# Mutations in an antibody Fv directed at a RAMA domain-containing protein

A loop lysine, surrounded in the starting model by residues from both antibody chains, was the most distinctive feature of the site. The target was a RAMA domain-containing protein from Bradyrhizobium, and the binder was an antibody Fv. All structures and effects on binding described here came from computation, not experiment.

Target sequence: MSNSITFNVTDPVLAMQVAELIARYEGKSTAPKAEQQPTEGNKPLVGITNGRRVEIPHGEQLWHNYLGTDLHATVENGMIRFEDKIYDSPSKAALVAGLTVNKSCNTPNGYKWWNVKRDGKWIPIEKLAE

Starting heavy and light chains: VH: EVKLEESGGGLVQPGGSMKLSCAASGFSIKNYYMDWVRQSPEKGLEWVAEIVNRNGKIAIHYAESVKGRFTVSRDDSKSSVYLQMNSLRAEDTGIYYCSGAVFFYWGQGTLVTVSA VL: QVVLTQSPGIMSASPGEKVTITCSASSSVSYIYWFQQKPGTSPKLWIYSTSDLASGVPARFRGSGSGTSYSLTISRMEAEDAATYYCQQISKNYVTFGGGTKLEIK

The predicted pose of the binder on its target:
């Protein structure tokens, strides 16, 4: 009720899995998505994946090669900019980006889908957990 | 800024031919679906054709109403898509739109009038 | 091929009224796109993947549905919402549009 994390998904099975993960997290410590709305610049993207916290600094570049197309995004004040638009989760940004290339794009797990550059290599953002 | 600009429309007699062009700017069309959609007062929006180049493999599909008469093609180096229309009929009259990235982008359209 | 039937074909709504436009598919589809078109302009993607609002679309719009039954809802009609709305399905080998719903402000 007071704690909510919302994902836009088209797959009802994935939607249930996300809801179960969110419910598991509400008993610990959650940052409501409303308090993460841009009120000030330079906030990192903070998320939970597989029960672990991921943090990505403001300004970081995200990348995915999808079916031969390089798709780029930027972390901006706790959110993700893809082209001229801002999205409040990695999965939502990934779905939008994927749908521009693949008319059958299924709701991707944005933490596995987006990559960030570390030590000269692109690695999935979920690998930054802890 | 992404822009799609259609050209090549005009007046043509039944049985005639016409080639439409669509030029993209602000993004590379490589590996994206590109589509032609037409619009008339009688039929509303009607999908015409799709073309995608996936890592050198081109896939094309046509609406049944245009198969055998229309040919879609692309030149990724010019960020351009083309629609060759042959054996034109009165019912092909309409505004022809170029659309890209699975209908996320649209041009302003070019008018094709097929009339004796 | 999947036929999309929109209802109503034309309607009027007063400012502040709730508006619902329906799109019925002749066989099950995975999702629907919605487009808004105003006279003299090209269609604009309004809702993608059944329920996701395209960029710049006001929050008063909502898309919903599954299978063969889909809808676009405006919670409170505004004058700028007067337009023609088209639903669309995307199949592997073809694409079809609904016949359109002309929404007028009263």
């Amino acid at each position: 009720m007071s704690n909510s994390i919302t994902f836009n998904v088209t797959d009802p099975v994935l939607a249930m899995q996300v809801a179960e993960l969110i419910a598991r997290y509400e008993g610990k410590s959650t940052a409501p998505k409303a308090e993460q709305q841009p009120t000030e610049g330079n906030k990192p993207l903070v998320g939970i994946t597989n029960g672990r916290r991921v943090e990505i600094p403001h300004g970081e570049q995200l990348w995915h090669n999808y079916l031969g197309t390089d798709l780029h995004a930027t972390v901006e004040n706790g959110m993700i900019r893809f082209e001229d638009k801002i999205y409040d989760s990695p999965s939502k940004a990934a779905l939008v980006a994927g749908l521009t290339v693949n008319k059958s794009c299924n709701t991707p797990n944005g933490y596995k889908w987006w990559n960030v550059k570390r030590d000269g290599k692109w690695i999935p953002i979920e690998k930054l957990a802890e | 800024e992404v822009k799609l600009e259609e050209s090549g429309g005009g007046l043509v007699q039944p049985g005639g031919s016409m080639k439409l062009s669509c030029a993209a700017s602000g993004f590379s069309i490589k590996n994206y679906y590109m589509d032609w959609v037409r619009q008339s007062p009688e039929k509303g929006l009607e999908w015409v054709a799709e073309i995608v180049n996936r890592n050198g493999k081109i896939a094309i599909h046509y609406a049944e109403s245009v198969k055998g008469r229309f040919t879609v093609s692309r030149d990724d180096s010019k960020s351009s898509v083309y629609l060759q229309m042959n054996s034109l009929r009165a019912e092909d009259t309409g505004i022809y739109y170029c659309s890209g990235a699975v209908f996320f982008y649209w041009g302003q359209g070019t008018l094709v009038t097929v009339s004796a | 091929q999947v036929v999309l039937t929109q209802s109503p074909g034309i309607m009027s709504a007063s400012p502040g009224e709730k508006v619902t436009i329906t799109c019925s598919a002749s066989s099950s589809v995975s999702y629907i796109y919605w487009f808004q078109q105003k006279p003299g302009t090209s269609p604009k993607l309004w809702i993608y993947s059944t329920s996701d609002l395209a960029s710049g679309v006001p929050a008063r719009f909502r898309g919903s549905g599954s299978g063969t039954s889909y809808s676009l809802t405006i919670s409170r009609m505004e004058a700028e919402d007067a337009a023609t709305y088209y639903c669309q399905q995307i199949s592997k080998n073809y694409v079809t549009f609904g016949g359109g719903t002309k929404l007028e402000i009263k």

Numbering is sequential along each chain, and antibody residues are marked heavy or light. The lysine, target K103, formed a salt bridge with heavy E50 and hydrogen bonds with light Y31, S91 and K92. The site also included a helical face spanning target L95 to V101, flanked by target L67 to T69 and E83 to I86. Each variant was made from the running best, initially the starting design, and compared with it.

## 1. Light Y33W

The light Y33W variant was predicted to bind much less strongly than the running best. This CDR-L1 tyrosine had only grazed target L99. With tryptophan, no reliable complex was modelled, perhaps because the larger ring was hard to accommodate where the two chains meet the target. The mutation was dropped.

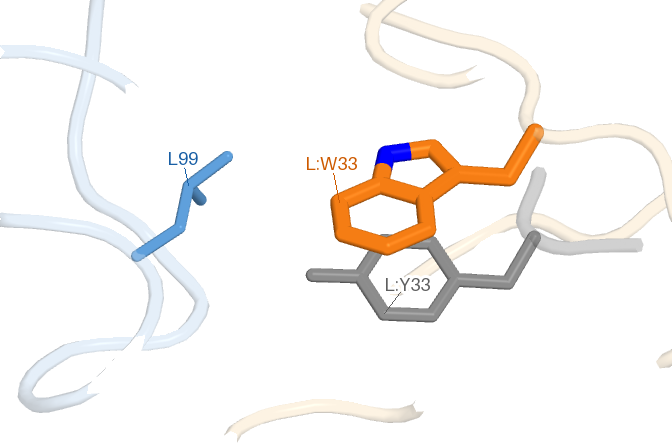
Light Y33W near target L99, with the old side chain in gray, the new one in orange and target residues in blue. Dashes in these pictures mark polar contacts in a single prediction; the text goes by what most predictions agree on, which may be fewer bonds.

## 2. Heavy F104Q

With heavy F104Q, predicted binding suffered severely. The CDR-H3 phenylalanine had rested against target V96, L99 and T100, and the variant had no well-defined placement. A flexible, polar glutamine was probably a poor cover for this largely nonpolar helical face. Phenylalanine stayed.

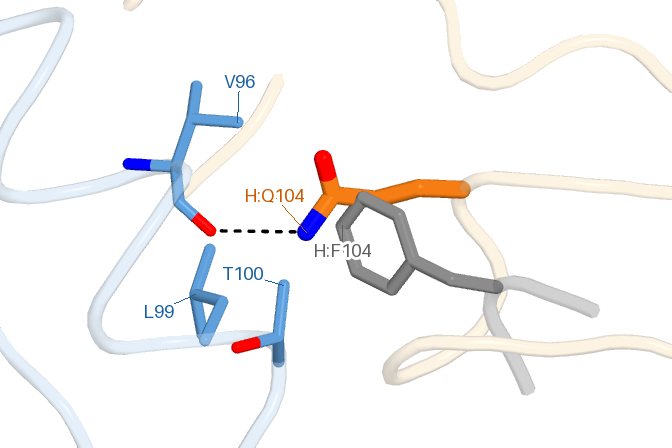
Heavy F104Q with target V96, L99 and T100.

## 3. Heavy Y32R and heavy V102E

Heavy Y32R and heavy V102E together weakened computed binding. Heavy Y32, in CDR-H1, had lain against target T69, T100 and V101, and heavy V102, in CDR-H3, against target K103. Both mutations put charges at packing positions, but the variant's placement was uncertain and their effects could not be separated. The pair was not kept.

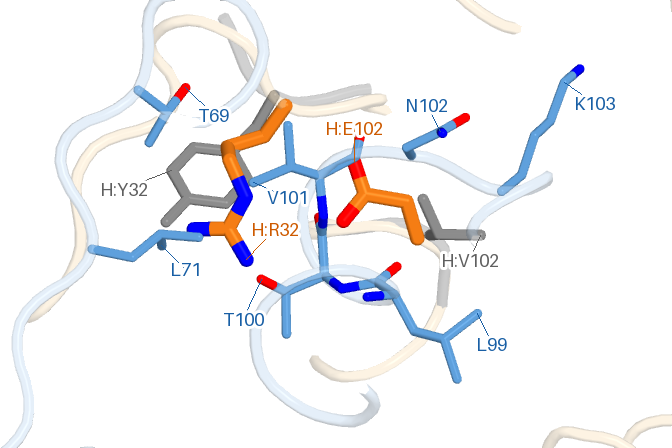
Heavy Y32R and V102E, laid onto the earlier design's pose, with target T69, T100, V101 and K103.

## 4. Heavy R54T

Introduced into this binder, heavy R54T was a major setback for predicted binding. The CDR-H2 arginine had touched target L67 and hydrogen-bonded to the backbone of target V101. No dependable complex emerged with threonine, which was probably too short to reach that backbone. Arginine was retained.

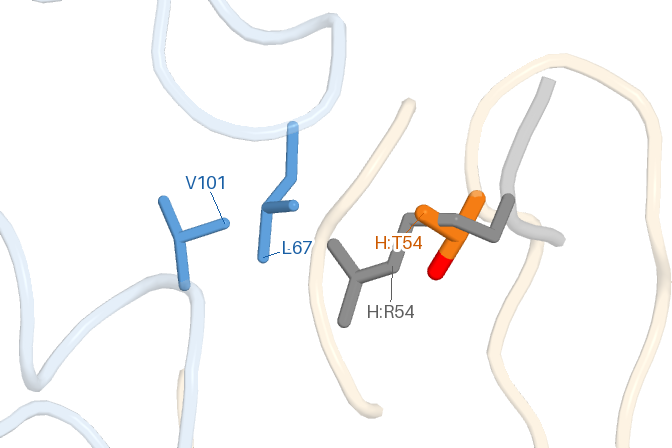
Heavy R54T, laid onto the earlier design's pose, with target L67 and V101.

## 5. Heavy R54M

With heavy R54M in place, the target was predicted to be engaged far worse than by the running best. Again the antibody had no settled position. Methionine offers much of arginine's length but cannot donate a side-chain hydrogen bond, which suggested that the polar tip mattered as well as reach. The mutation was discarded.

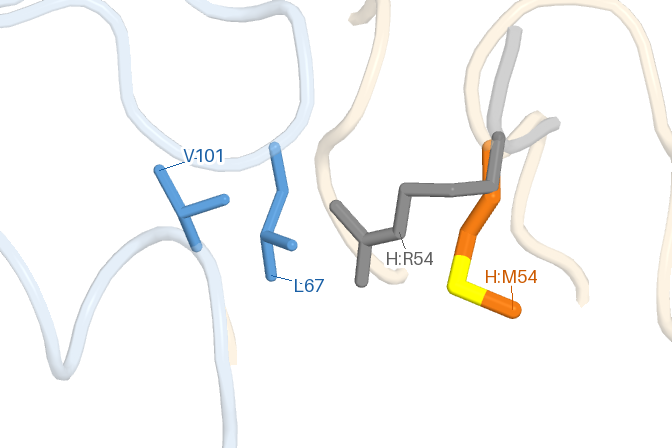
Heavy R54M, laid onto the earlier design's pose, with target L67 and V101.

## 6. Heavy N31Y and light I90D

Upon heavy N31Y and light I90D, the complex was expected to form much less readily. Heavy N31, in CDR-H1, had hydrogen-bonded to the backbone of target G68, while light I90, in CDR-L3, had pressed against target K103. Either added bulk at the first position or lost nonpolar contact at the second could have been responsible, but no trustworthy complex was available to tell. Neither was carried forward.

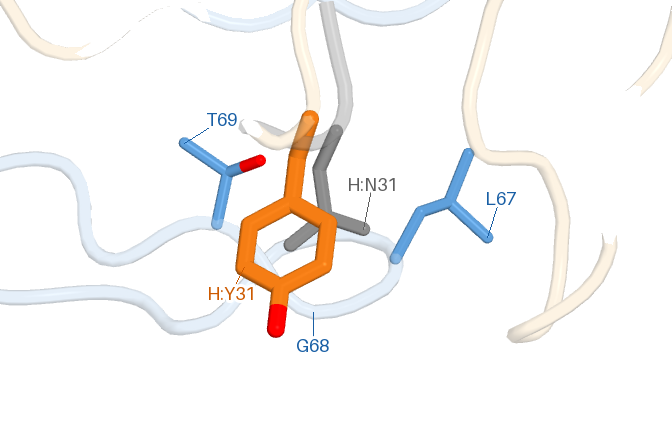
Heavy N31Y, laid onto the earlier design's pose, with target L67, G68 and T69.

## 7. Light S49T

The light S49T variant was computed to bind less strongly than the running best. The CDR-L2 serine had made only marginal contact with target L99, and the variant could not be placed reliably. Threonine's branch close to the backbone may have fitted poorly, although the contacts did not explain the loss. Serine stayed.

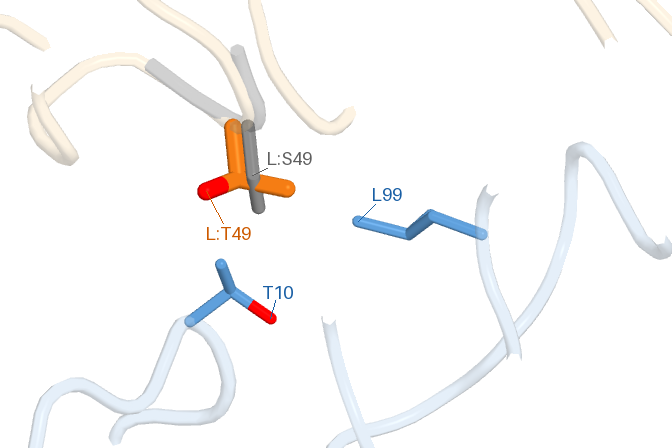
Light S49T, laid onto the earlier design's pose, with target T10 and L99.

## 8. Heavy Y32R and light S55Y

With heavy Y32R and light S55Y, predicted binding improved greatly. Heavy R32 gave up the tyrosine's contact with target T69, kept those with T100 and V101, and formed a salt bridge with target E83. In CDR-L2, light Y55 extended the serine's contact with target K85 to I86.

The antibody also shifted. Heavy V2 met target D84 through packing and a backbone hydrogen bond, heavy N31 reached target T69, and heavy R54 left target L67. Charge pairing and broader aromatic coverage were both plausible contributors, but neither mutation was tested alone. Both entered the running best.

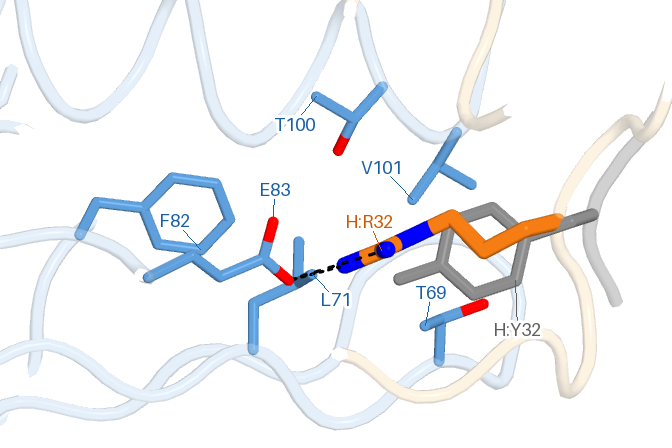
Heavy Y32R with target T69, E83, T100 and V101.

## 9. Light Y33W

Light Y33W, now on the updated design, weakened predicted binding. Tryptophan made fuller contact with target L99 than tyrosine had, but the antibody moved and light Y31 lost its hydrogen bond to the backbone of target K103. As in variant 1, the larger ring appeared hard to accommodate. Tyrosine was kept.

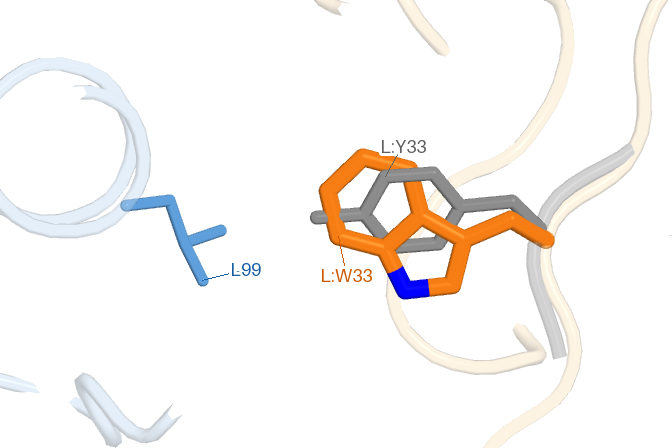
Light Y33W beside target L99, with the old binder laid onto the new pose.

## 10. Heavy Y33E

Heavy Y33E was a large setback for computed binding. The CDR-H1 tyrosine had lain against target V101 and K103. Glutamate replaced that packing with a salt bridge to K103, and heavy E1 gained a backbone hydrogen bond to target D84. Because heavy E50 already paired with the lysine, another acid probably offered too little to offset the lost ring. The mutation was rejected.

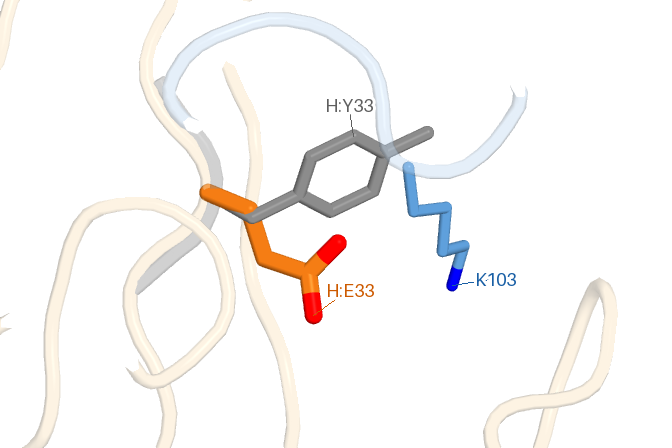
Heavy Y33E beside target K103, with the old binder laid onto the new pose.

## 11. Light D52N

With light D52N in place, the target was engaged better in the model than by the running best. This CDR-L2 residue only brushed target L95 before and after, so the contacts did not account for the gain. A neutral amide may have been easier than a charge to place beside the nonpolar helical face. The mutation was carried forward.

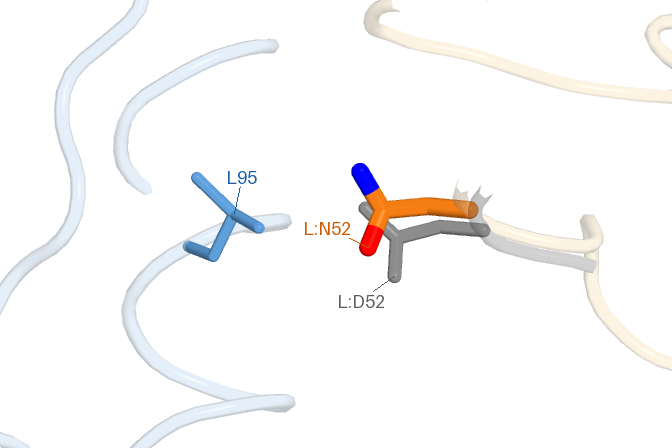
Light D52N with target L95.

## 12. Heavy R32L

Upon heavy R32L, the complex was predicted to form far less readily. In the running best, the arginine paired with target E83, hydrogen-bonded to the backbone of target T100 and lay against T100 and V101. The leucine variant had no reliable placement. Leucine can make neither polar interaction, which suggested that nonpolar packing alone was insufficient here. Arginine remained.

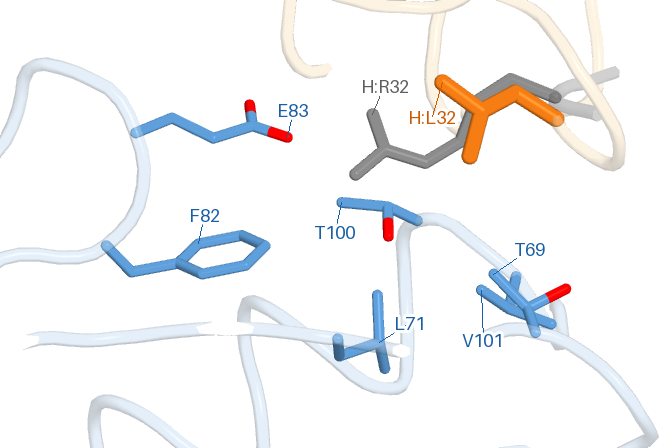
Heavy R32L with target T69, E83, T100 and V101.

## 13. Light S49N

The light S49N variant was predicted to bind about as strongly as the running best. Asparagine sat more fully against target L99 than serine had, but a polar amide probably gained little from a leucine. It was tolerated where threonine had not been, though on a different background. Serine was retained.

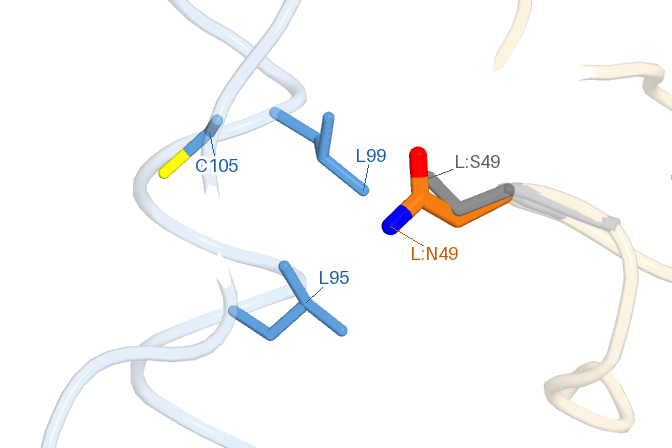
Light S49N with target L95, L99 and C105, the old binder laid onto the new pose.

## 14. Heavy R54F

With heavy R54F, modelled binding suffered. Phenylalanine lost the hydrogen bond to the backbone of target V101 and only skimmed that residue. Heavy Y33 also lost contact with V101, while heavy N31 gained a hydrogen bond to target T69. Together with the threonine and methionine variants, this pointed to a need for a long hydrogen-bond donor. The mutation was not kept.

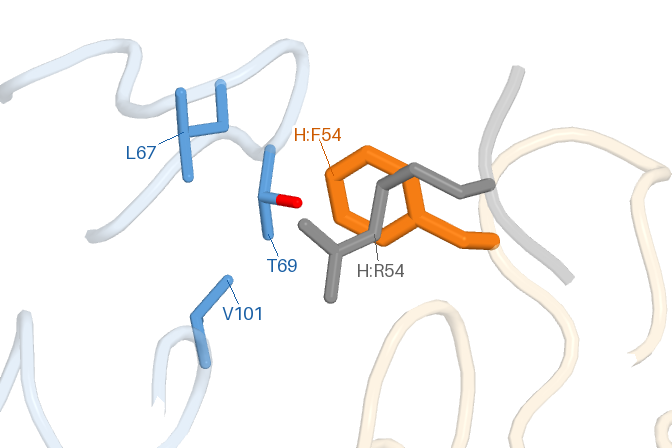
Heavy R54F with target L67, T69 and V101.

## 15. Heavy V102I

Heavy V102I strengthened predicted binding. Valine had contacted only target K103, whereas isoleucine spanned target V101, N102 and K103, although heavy Y33 lost its contact with V101. The extra carbon probably filled space at the end of the target helix while preserving a branched, nonpolar shape. This variant became the running best.

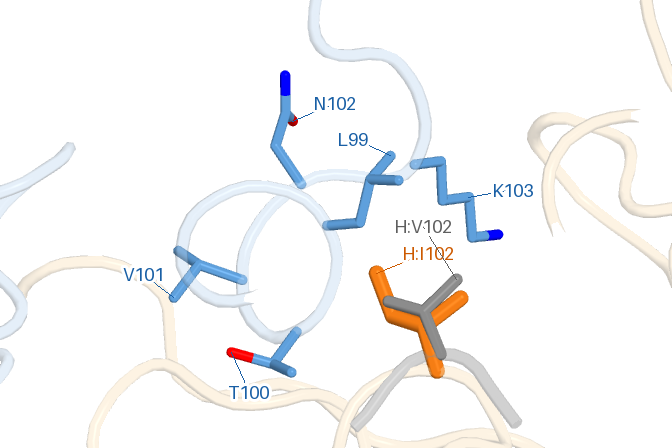
Heavy V102I with target V101, N102 and K103.

## 16. Heavy N31T and heavy R54F

Introduced together, heavy N31T and heavy R54F were a major setback for predicted binding. Heavy T31 hydrogen-bonded to target T69 but lost the asparagine's bond to the G68 backbone. Heavy F54 lost the bond to the target V101 backbone and made no consistent contact. Elsewhere, heavy I102 reached target T100 and heavy V2 left target E83.

The loss exceeded that of heavy R54F alone, hinting at a further cost from heavy N31T, although the backgrounds differed. Neither mutation was kept.

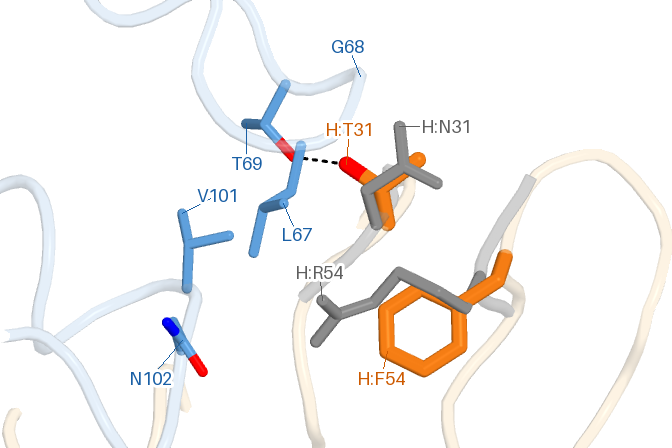
Heavy N31T and R54F with target G68, T69 and V101.

## The best design and what the target favored

The best design was variant 15, carrying heavy Y32R and V102I and light D52N and S55Y. Its interface was modelled with confidence, and its predicted binding was far stronger than that of the starting design.

Final heavy and light chains: VH: EVKLEESGGGLVQPGGSMKLSCAASGFSIKNRYMDWVRQSPEKGLEWVAEIVNRNGKIAIHYAESVKGRFTVSRDDSKSSVYLQMNSLRAEDTGIYYCSGAIFFYWGQGTLVTVSA VL: QVVLTQSPGIMSASPGEKVTITCSASSSVSYIYWFQQKPGTSPKLWIYSTSNLAYGVPARFRGSGSGTSYSLTISRMEAEDAATYYCQQISKNYVTFGGGTKLEIK

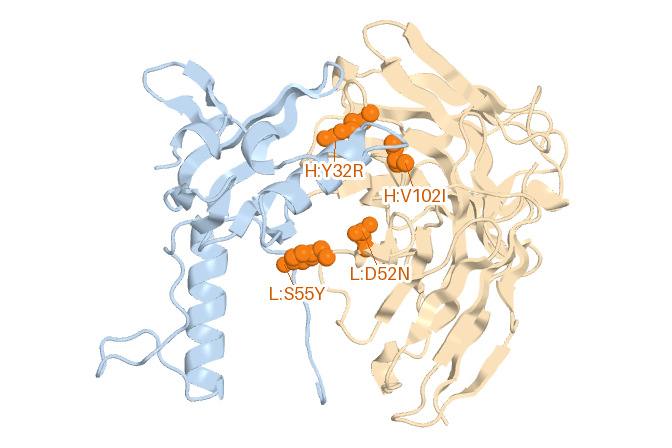
The final complex, with the target in pale blue, the binder in pale orange and the side chains that differ from the start as orange spheres.

The predictions favored nonpolar coverage of the target helix, with aromatic heavy F104 over target V96, L99 and T100 and light Y48 alongside. Around target K103, they favored a single acid, heavy E50, supported by packing from heavy Y33, heavy I102 and light I90 and by hydrogen bonds from light Y31, S91 and K92.

At the edges, they favored long, polar side chains: heavy R32 reaching target E83 and the T100 backbone, and heavy R54 reaching the target V101 backbone. The best model also had heavy N31 bonded to the target G68 backbone, light Y55 over target K85 and I86, and neutral light N52 beside target L95.

The predictions argued against replacing either arginine with a short or nonpolar residue, trading the ring of heavy Y33 or F104 for a polar group, enlarging light Y33, or placing threonine at light 49. A new contact or salt bridge was generally not favored when it came at the expense of aromatic packing or a hydrogen bond to the target backbone.